Substitutions in a minibinder against a NIPSNAP domain-containing protein

The target is a NIPSNAP domain-containing protein from Chloroflexota.

Target sequence: MPPPTGDLLAGQSADIYFPAPFNDNSISGDHGPFFELRTYTYATGQTPEVIDTWGAAIEKRKKLSPFIGAWYTELGGLNKWAHMWGYSSLEDRERVRKEAVAAGIWPPKGAPAPRTQESKLSNPFPFSPLR

Starting binder sequence: MSKKRRLYFKVYDENGDVVLELDVEFKSDDPYEIAEEIAEKFREQGFEIVAQYLPEDDDEDEDYIEFAFIIKDKKGKTYLVIIRFN

Predicted complex (target, then binder):
Amino acid sequence: MPPPTGDLLAGQSADIYFPAPFNDNSISGDHGPFFELRTYTYATGQTPEVIDTWGAAIEKRKKLSPFIGAWYTELGGLNKWAHMWGYSSLEDRERVRKEAVAAGIWPPKGAPAPRTQESKLSNPFPFSPLR
Amino acid sequence: MSKKRRLYFKVYDENGDVVLELDVEFKSDDPYEIAEEIAEKFREQGFEIVAQYLPEDDDEDEDYIEFAFIIKDKKGKTYLVIIRFN
């Protein structure tokens, strides 16, 4: 049954992502001011492999910049992956990412190739507890 | 720009049980007010707001707004919720 017509006058969507098992669910405080949210879509059934390959690599990578979290969707044909990192500057982001690749730390070995990926700089609201 | 915005979604715990359901109609187009209304709905249902983010810009599409929330349930699990209006 489609929603009432009034409820569809403005487009909206919500994605709810569950925490990867290796997240620090107690993270708080200052880890910015620059945060990068990366989101991916994968072929059906690939997110468990993404979780496993990331889990094998994350401990070394999180030493290079604040790991805010990684999250996945588990609902039928929608296999989405998201992760967020903090950086002190955009130049810091570029340096850290190049260092991780050069050291062989990142990307996780054997991680599936995503169908799509997006990167967005995410600005915390002034009242956001984590910044 | 003058679109009426409404949000409906559910949050599930690790057992698959619904622990949050939002059905909100917004009267404001101000991203700060929208984000705070969403956050209050999360708090009313026992979630802690860990982080609230506004996308860098919406110059790609004037009507597009995206929010990202990191929320924590009573068991200490954090979730990412991405909410889009277009």

None of these binders was made or assayed; all structures and binding effects are predictions.

1. What does p.Arg6Lys/p.Lys77Arg do to the starting binder, whose Arg6 (strand 1) grazes target Gln12 and whose Lys77 (strand 5) rests on target Pro19? Predicted affinity is about the same, so the starting design remains the incumbent. Lys6 meets target Leu8 while Arg77 only brushes the target, perhaps an even trade.

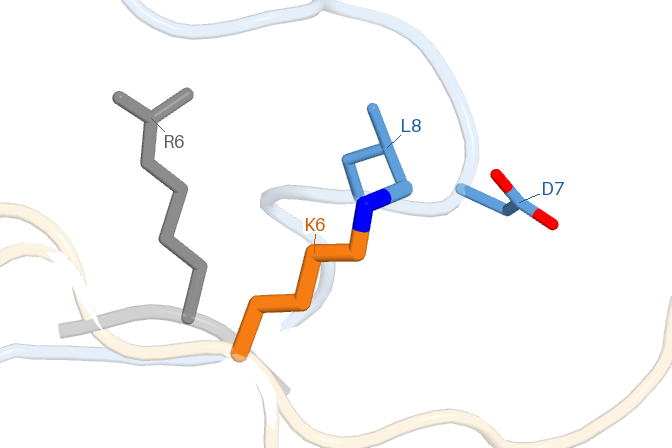
The p.Arg6Lys site, with the old side chain gray, the new one orange, and target Asp7 and Leu8 blue. These views use one predicted model apiece and draw its polar contacts as dashes; the description keeps to bonds found in a majority of the models.

2. Binder Gln52 (strand 3) lies against target Phe127, while Ile65 (strand 4) has no steady target contact; how does p.Gln52Leu/p.Ile65Leu fare? Predicted affinity is higher, and this variant becomes the incumbent. Leu52 keeps the backbone hydrogen bonds and adds packing against target Phe125. A nonpolar side chain plausibly suits these rings, though Leu65 could contribute indirectly.

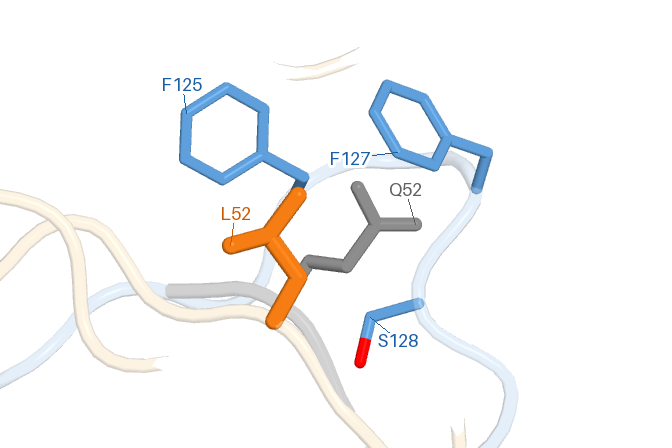
The p.Gln52Leu site with target Phe125, Phe127 and Ser128.

3. What follows from p.Ile83Lys/p.Arg84Asn in strand 5, where Ile83 skims target Ser13 and Ala14, and Arg84 pairs backbones with target Ser13 and salt-bridges target Asp15? Predicted affinity is far lower. Both new residues hydrogen-bond to target Ser13, but the backbone pairing and salt bridge disappear. A charge at formerly nonpolar position 83 may disturb the strand.

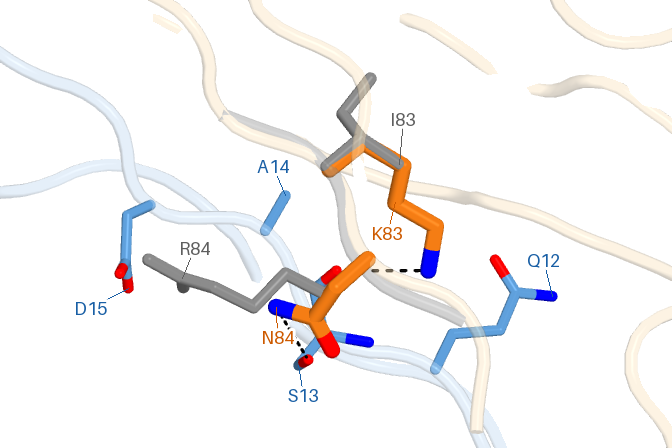
The p.Ile83Lys/p.Arg84Asn sites with target Gln12, Ser13, Ala14 and Asp15.

4. Binder Asp57 (loop) grazes target Lys120, while Phe67 (strand 4), Val81 and Ile82 (strand 5) touch target Phe125, Ile16 and Tyr17, respectively; what about p.Asp57Trp/p.Phe67Ala/p.Val81Ile/p.Ile82Leu? This variant has far lower predicted affinity. Trp57 leans on target Lys120 and Leu82 adds target Leu37, but Ala67 loses target Phe125. Removing that aromatic contact is a likely cause, though it is not isolated.

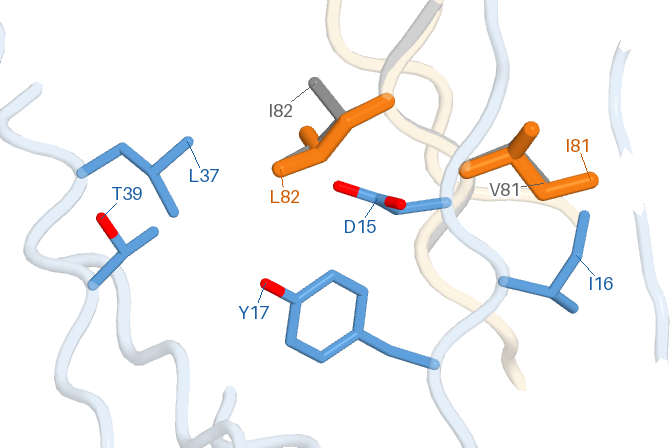
The p.Val81Ile/p.Ile82Leu sites with target Asp15, Ile16, Tyr17 and Leu37.

5. How does p.Leu54Glu/p.Tyr79Phe compare, given that Leu54 (strand 3) touches target Phe125 and Tyr79 (strand 5) touches target Phe18 and Pro19? Predicted affinity is essentially unchanged. These contacts persist, as does the backbone bond from position 54 to target Asn123, which may matter more than the side chain.

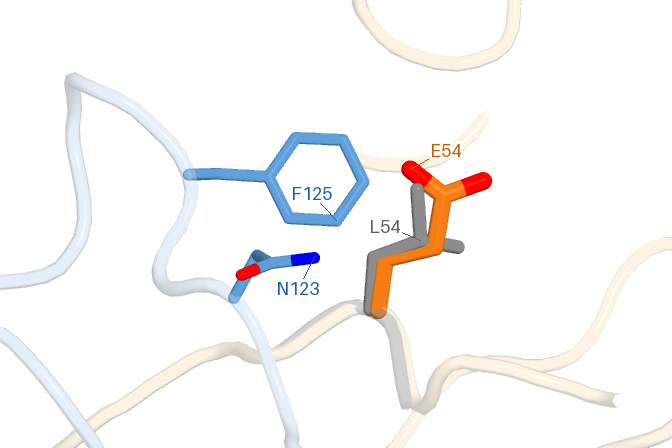
The p.Leu54Glu site with target Asn123 and Phe125.

6. And p.Leu54Gln/p.Tyr79Phe, replacing the same residues beside target Phe125, Phe18 and Pro19? Little changes in predicted affinity. Both new residues keep the old contacts, suggesting that binder position 54 accepts a polar side chain and position 79 can spare its hydroxyl.

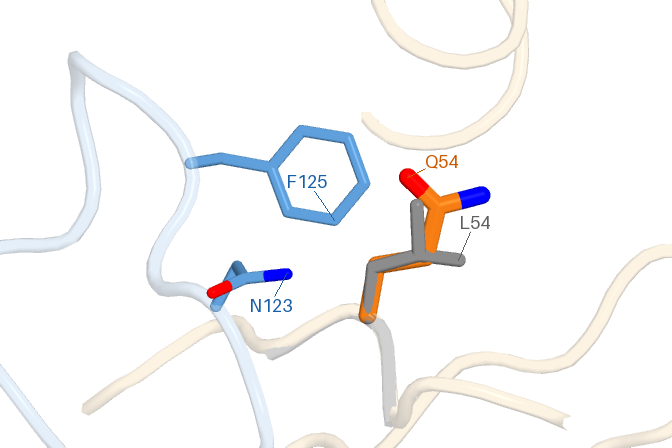
The p.Leu54Gln site with target Asn123 and Phe125.

7. Binder Tyr8 (strand 1) and Phe85 (strand 5) contact target Gln12, Glu66 (strand 4) salt-bridges target Lys120, and Val81 touches target Ile16; what comes of p.Tyr8Leu/p.Glu66Met/p.Val81Lys/p.Phe85Tyr? Predicted affinity is much lower. The salt bridge goes, both contacts with target Gln12 fade, and Lys81 sets a charge against nonpolar target Ile16. Any of these could contribute.

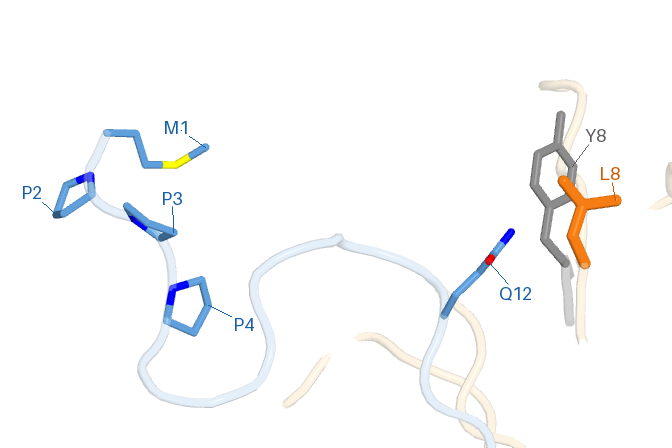
The p.Tyr8Leu site with target Met1 through Pro4 and Gln12.

8. What happens with p.Phe9Leu/p.Glu36Gln/p.Leu80Met/p.Arg84Glu, where Phe9 (strand 1) touches target Ala14 and Ile16, Glu36 (helix 1) grazes target Phe127, Leu80 (strand 5) meets target Tyr17 and Trp71, and Arg84 salt-bridges target Asp15? Predicted affinity holds roughly level. Leu9 loses target Ile16, Gln36 settles against target Phe127, and Met80 keeps both aromatic partners. Glu84 retains backbone pairing without the salt bridge, which therefore seems dispensable.

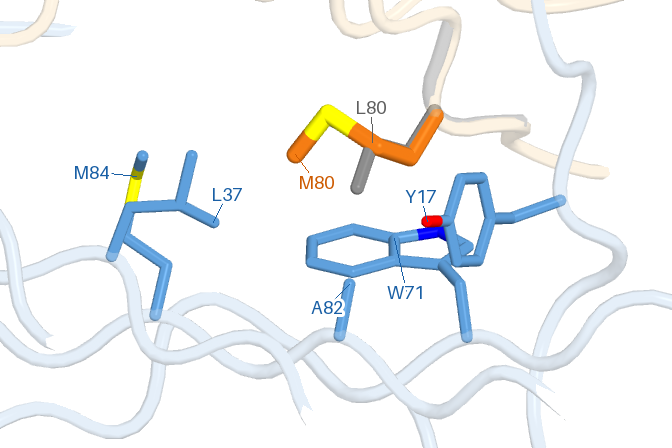
The p.Leu80Met site with target Tyr17, Leu37 and Trp71.

9. Binder Tyr53 (strand 3) nestles among target Phe35, Met84 and Ser122 through Pro124, while Tyr8, Phe9 and Leu80 sit as just described; how does p.Tyr8Leu/p.Phe9Leu/p.Tyr53Phe/p.Leu80His do? It gives far lower predicted affinity. All four positions keep their partners, so the contacts offer little explanation, although binder Val50 loses packing with target Leu130. Polar His80 may suit its hydrophobic surroundings poorly, or the Tyr53 hydroxyl may be missed.

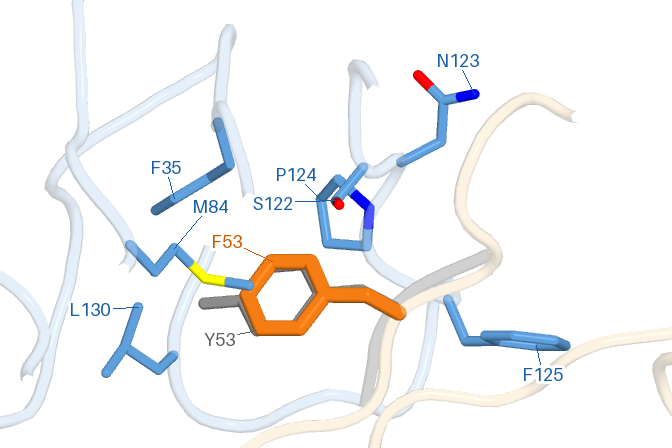
The p.Tyr53Phe site with target Phe35, Met84, Ser122 and Pro124.

10. What results from p.Tyr32Glu/p.Leu52Ala/p.Pro55Leu/p.Lys72Arg, where Tyr32 (helix 1) touches target Phe125 and Pro126, Leu52 touches target Phe125 and Phe127, Pro55 (strand 3) meets target Lys120, and Lys72 (strand 4) hydrogen-bonds to target Asn25? Predicted affinity is higher, making this the incumbent. Leu55 adds target Leu37 and Ser122, and Arg72 adds a hydrogen bond to the backbone of target Ile27. Glu32 keeps the old contacts, while small Ala52 may make room for binder Ala35 and Ala39, which now reach target Phe127. No single substitution can be credited.

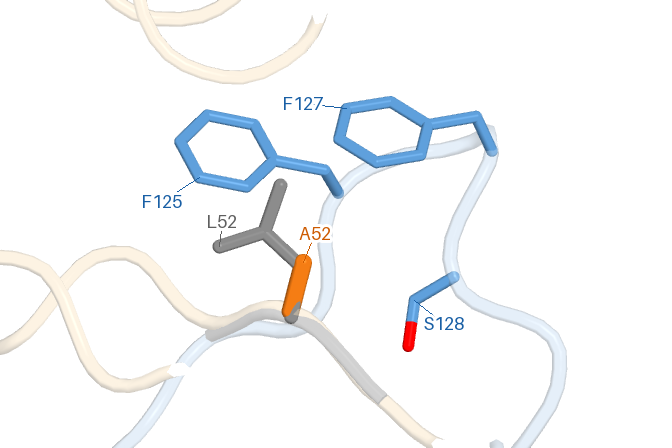
The p.Leu52Ala site with target Phe125, Phe127 and Ser128.

11. With binder Glu36 now against target Phe127 and Ile82 against target Tyr17, what does p.Glu36Lys/p.Ile82Leu bring? Predicted affinity stays about where it was. Both contacts survive, Leu82 adds target Leu37, and binder Arg84 loses its salt bridge. The charge at position 36 appears to matter little.

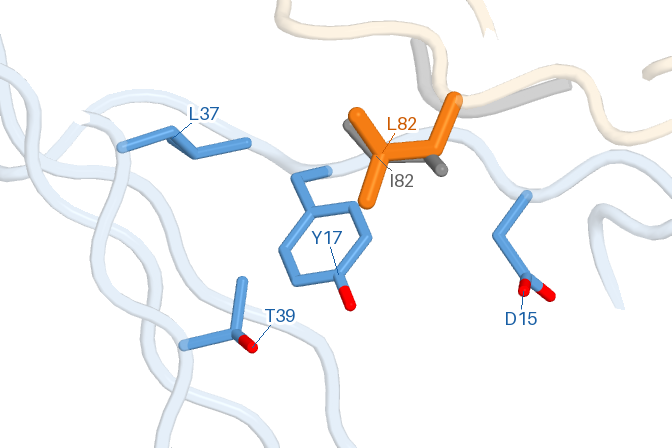
The p.Ile82Leu site with target Asp15, Tyr17, Leu37 and Thr39.

12. Binder Lys4 (loop) salt-bridges target Asp7, Tyr8 bonds to target Gln12, Tyr53 reaches target Phe35 and Met84, and Thr78 (strand 5) hydrogen-bonds to target Asn25; what of p.Lys4Val/p.Tyr8Val/p.Tyr53Asn/p.Thr78Leu? Predicted affinity is comparable. Asn53 gives up those hydrophobic contacts but hydrogen-bonds to target Ser122, while Val4 and Leu78 add backbone bonds to target Ala10 and Trp71, respectively. These gains may offset the lost packing and salt bridge.

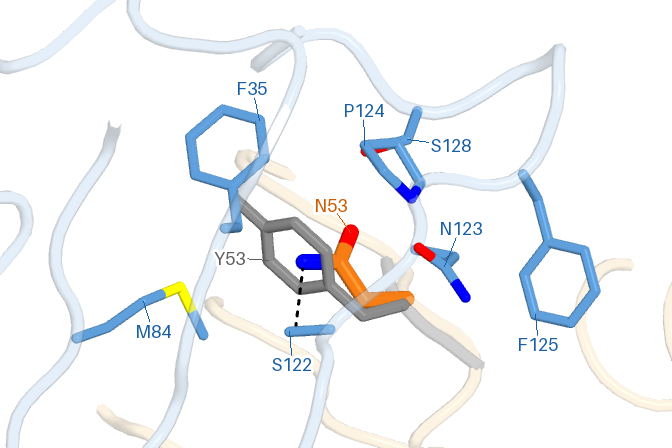
The p.Tyr53Asn site with target Phe35, Met84, Ser122 and Asn123.

13. How does p.Leu54Phe/p.Phe67Leu/p.Arg72Trp/p.Phe85Tyr fare, when Leu54 and Phe67 touch target Phe125, Arg72 bonds to the backbone of target Asn25 and Ile27, and Phe85 meets target Gln12? Predicted affinity is lower. Trp72 only skims the target loop, whereas the other three keep their partners, so the lost hydrogen bonds are the likeliest cause.

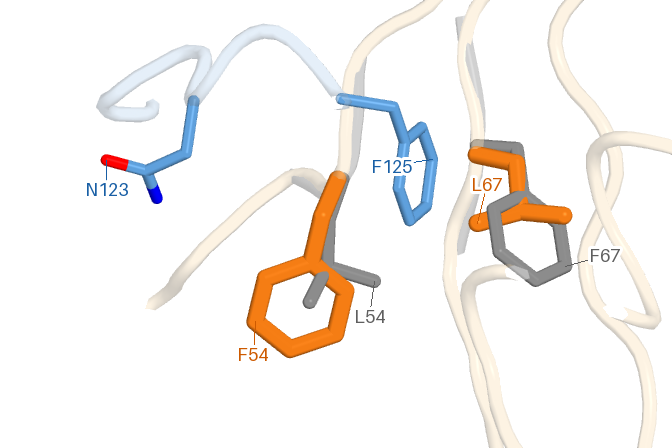
The p.Leu54Phe/p.Phe67Leu sites with target Asn123 and Phe125.

14. Binder Glu25 (strand 2) grazes target Pro4, and Arg84 lies near both Asp15 and Lys80 of the target; what does p.Glu25Arg/p.Arg84Gly do? It leaves predicted affinity much the same. Arg25 makes no lasting contact, and Gly84 keeps only the backbone bond to target Ser13. Losing the salt bridge may be balanced by relief of repulsion from target Lys80.

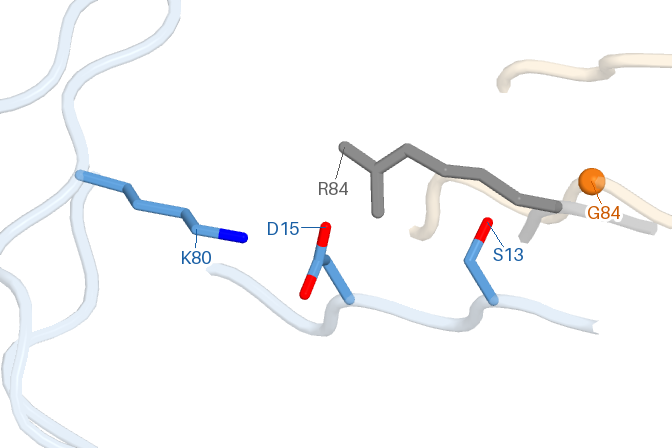
The p.Arg84Gly site with target Ser13, Asp15 and Lys80.

15. What follows from p.Leu7Gln/p.Leu54Trp/p.Thr78Pro/p.Tyr79Arg, where Leu7 (strand 1) brushes target Gln12, Leu54 touches target Phe125, Thr78 bonds to target Asn25, and Tyr79 covers target Phe18 and Pro19? The variant has lower predicted affinity. Gln7 and Trp54 change few contacts, but Pro78, lacking both hydroxyl and backbone NH, loses the hydrogen bonds to target Asn25. Arg79 bonds to target Tyr17 yet leaves target Pro19. Either loss could matter.

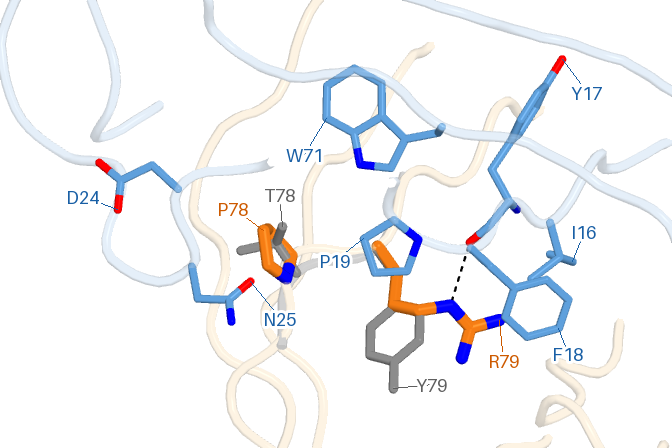
The p.Thr78Pro/p.Tyr79Arg sites with target Tyr17, Phe18, Pro19, Asn25 and Trp71.

16. Binder Phe9 and Val81 touch target Ala14 and Ile16, respectively, Pro31 (helix 1) grazes target Phe125, and Glu56 (loop) bonds to target Leu121 and Asn123; what about p.Phe9Leu/p.Pro31Met/p.Glu56Thr/p.Val81Phe? Predicted affinity hardly moves. Thr56 preserves both hydrogen bonds and Phe81 still meets target Ile16, suggesting room there for a larger nonpolar residue.

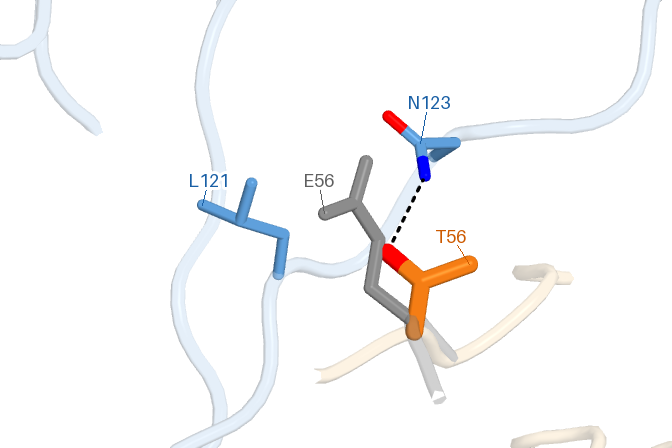
The p.Glu56Thr site with target Leu121 and Asn123.

17. What comes of p.Leu7Asn/p.Leu55Phe/p.Phe85Ser/p.Asn86Trp, where Leu7 and Phe85 adjoin target Gln12, Leu55 meets target Leu37, Lys120 and Ser122, and terminal Asn86 pairs with target Gly11? Predicted affinity ends up lower. Asn7, Phe55 and Trp86 gain contacts, but Ser85 loses target Gln12, and binder Leu54 and Glu56 lose backbone pairing with target Asn123 and Leu121. Bulky Phe55 may pry the strands apart.

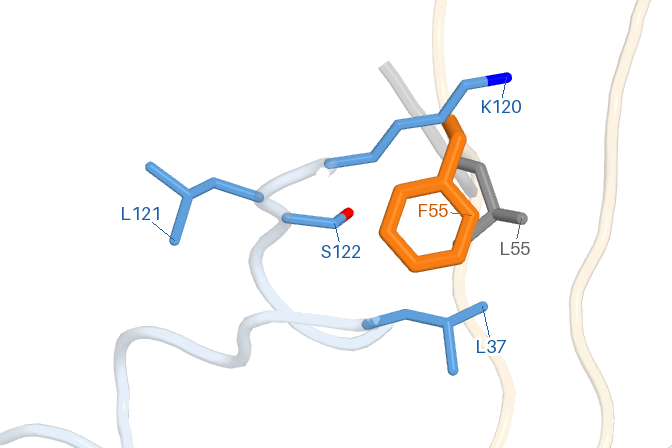
The p.Leu55Phe site with target Leu37, Lys120, Leu121 and Ser122.

18. With binder Tyr53 against target Phe35 and Met84, and Phe85 against target Gln12, how does p.Tyr53His/p.Phe85Asn compare? Predicted affinity is lower. Both new residues add hydrogen bonds, but His53 loses target Met84 and binder Tyr8 loses its bond to target Gln12. Since Asn53 was tolerated, removing the ring at position 85 may be the greater cost.

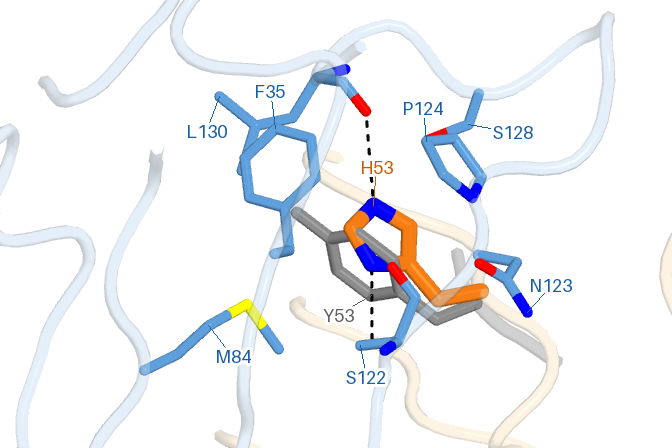
The p.Tyr53His site with target Phe35, Met84, Ser122 and Leu130.

19. Binder Lys4 bonds to target Asp7 and Leu8, and Val11 (strand 1) touches target Ile16; what does p.Lys4Thr/p.Val11Ala do? Predicted affinity is about equal to the incumbent's. Ala11 still reaches target Ile16, while Thr4 loses both bonds, suggesting that this loop contact contributes little.

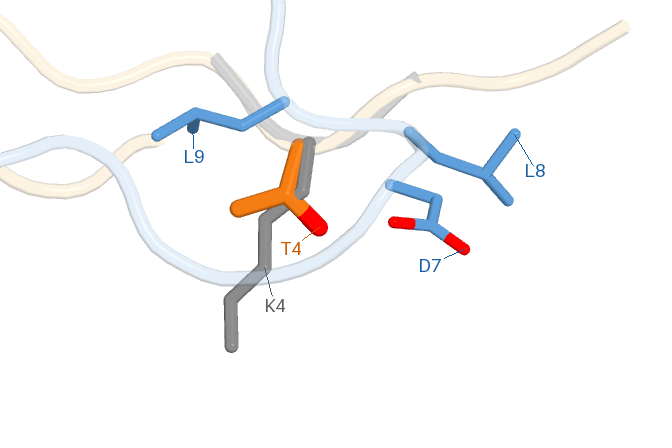
The p.Lys4Thr site with target Asp7, Leu8 and Leu9.

The best design by predicted affinity is variant 10, which differs from the start by p.Tyr32Glu/p.Gln52Ala/p.Pro55Leu/p.Ile65Leu/p.Lys72Arg.

Final binder sequence: MSKKRRLYFKVYDENGDVVLELDVEFKSDDPEEIAEEIAEKFREQGFEIVAAYLLEDDDEDEDYLEFAFIIRDKKGKTYLVIIRFN

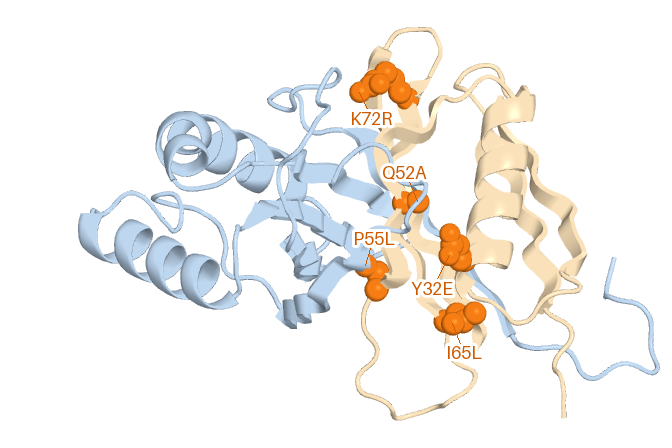
The final complex, with the target pale blue, the binder pale orange, and side chains that differ from the start as orange spheres.

The predictions favor a binder that pairs backbones along two edges: strand 3 and its adjoining loop with target residues 121 to 130, and strand 5 with target residues 11 to 17. Side-chain preferences are inferences, because substitutions always came in groups. Around target Phe125 and Phe127, the favored binder has nonpolar Ala or Leu at 52 and Phe at 67. It also has Leu55 against target Leu37, and Arg72 donating hydrogen bonds to the target loop at Asn25. Binder position 53 works with Tyr or, in one combination, Asn. Along strand 5, the predictions favor an aromatic residue at 79, nonpolar residues from 80 to 83, and Phe at 85. Binder positions 4 and 36 appear tolerant, as does 84 while its backbone stays paired.

Changes to avoid, each seen in variants with lower predicted affinity, include Lys at 81 or 83, His at 80, Ala at 67, bulky rings at 55 or 72, Pro78 with Arg79, and small polar residues at 85.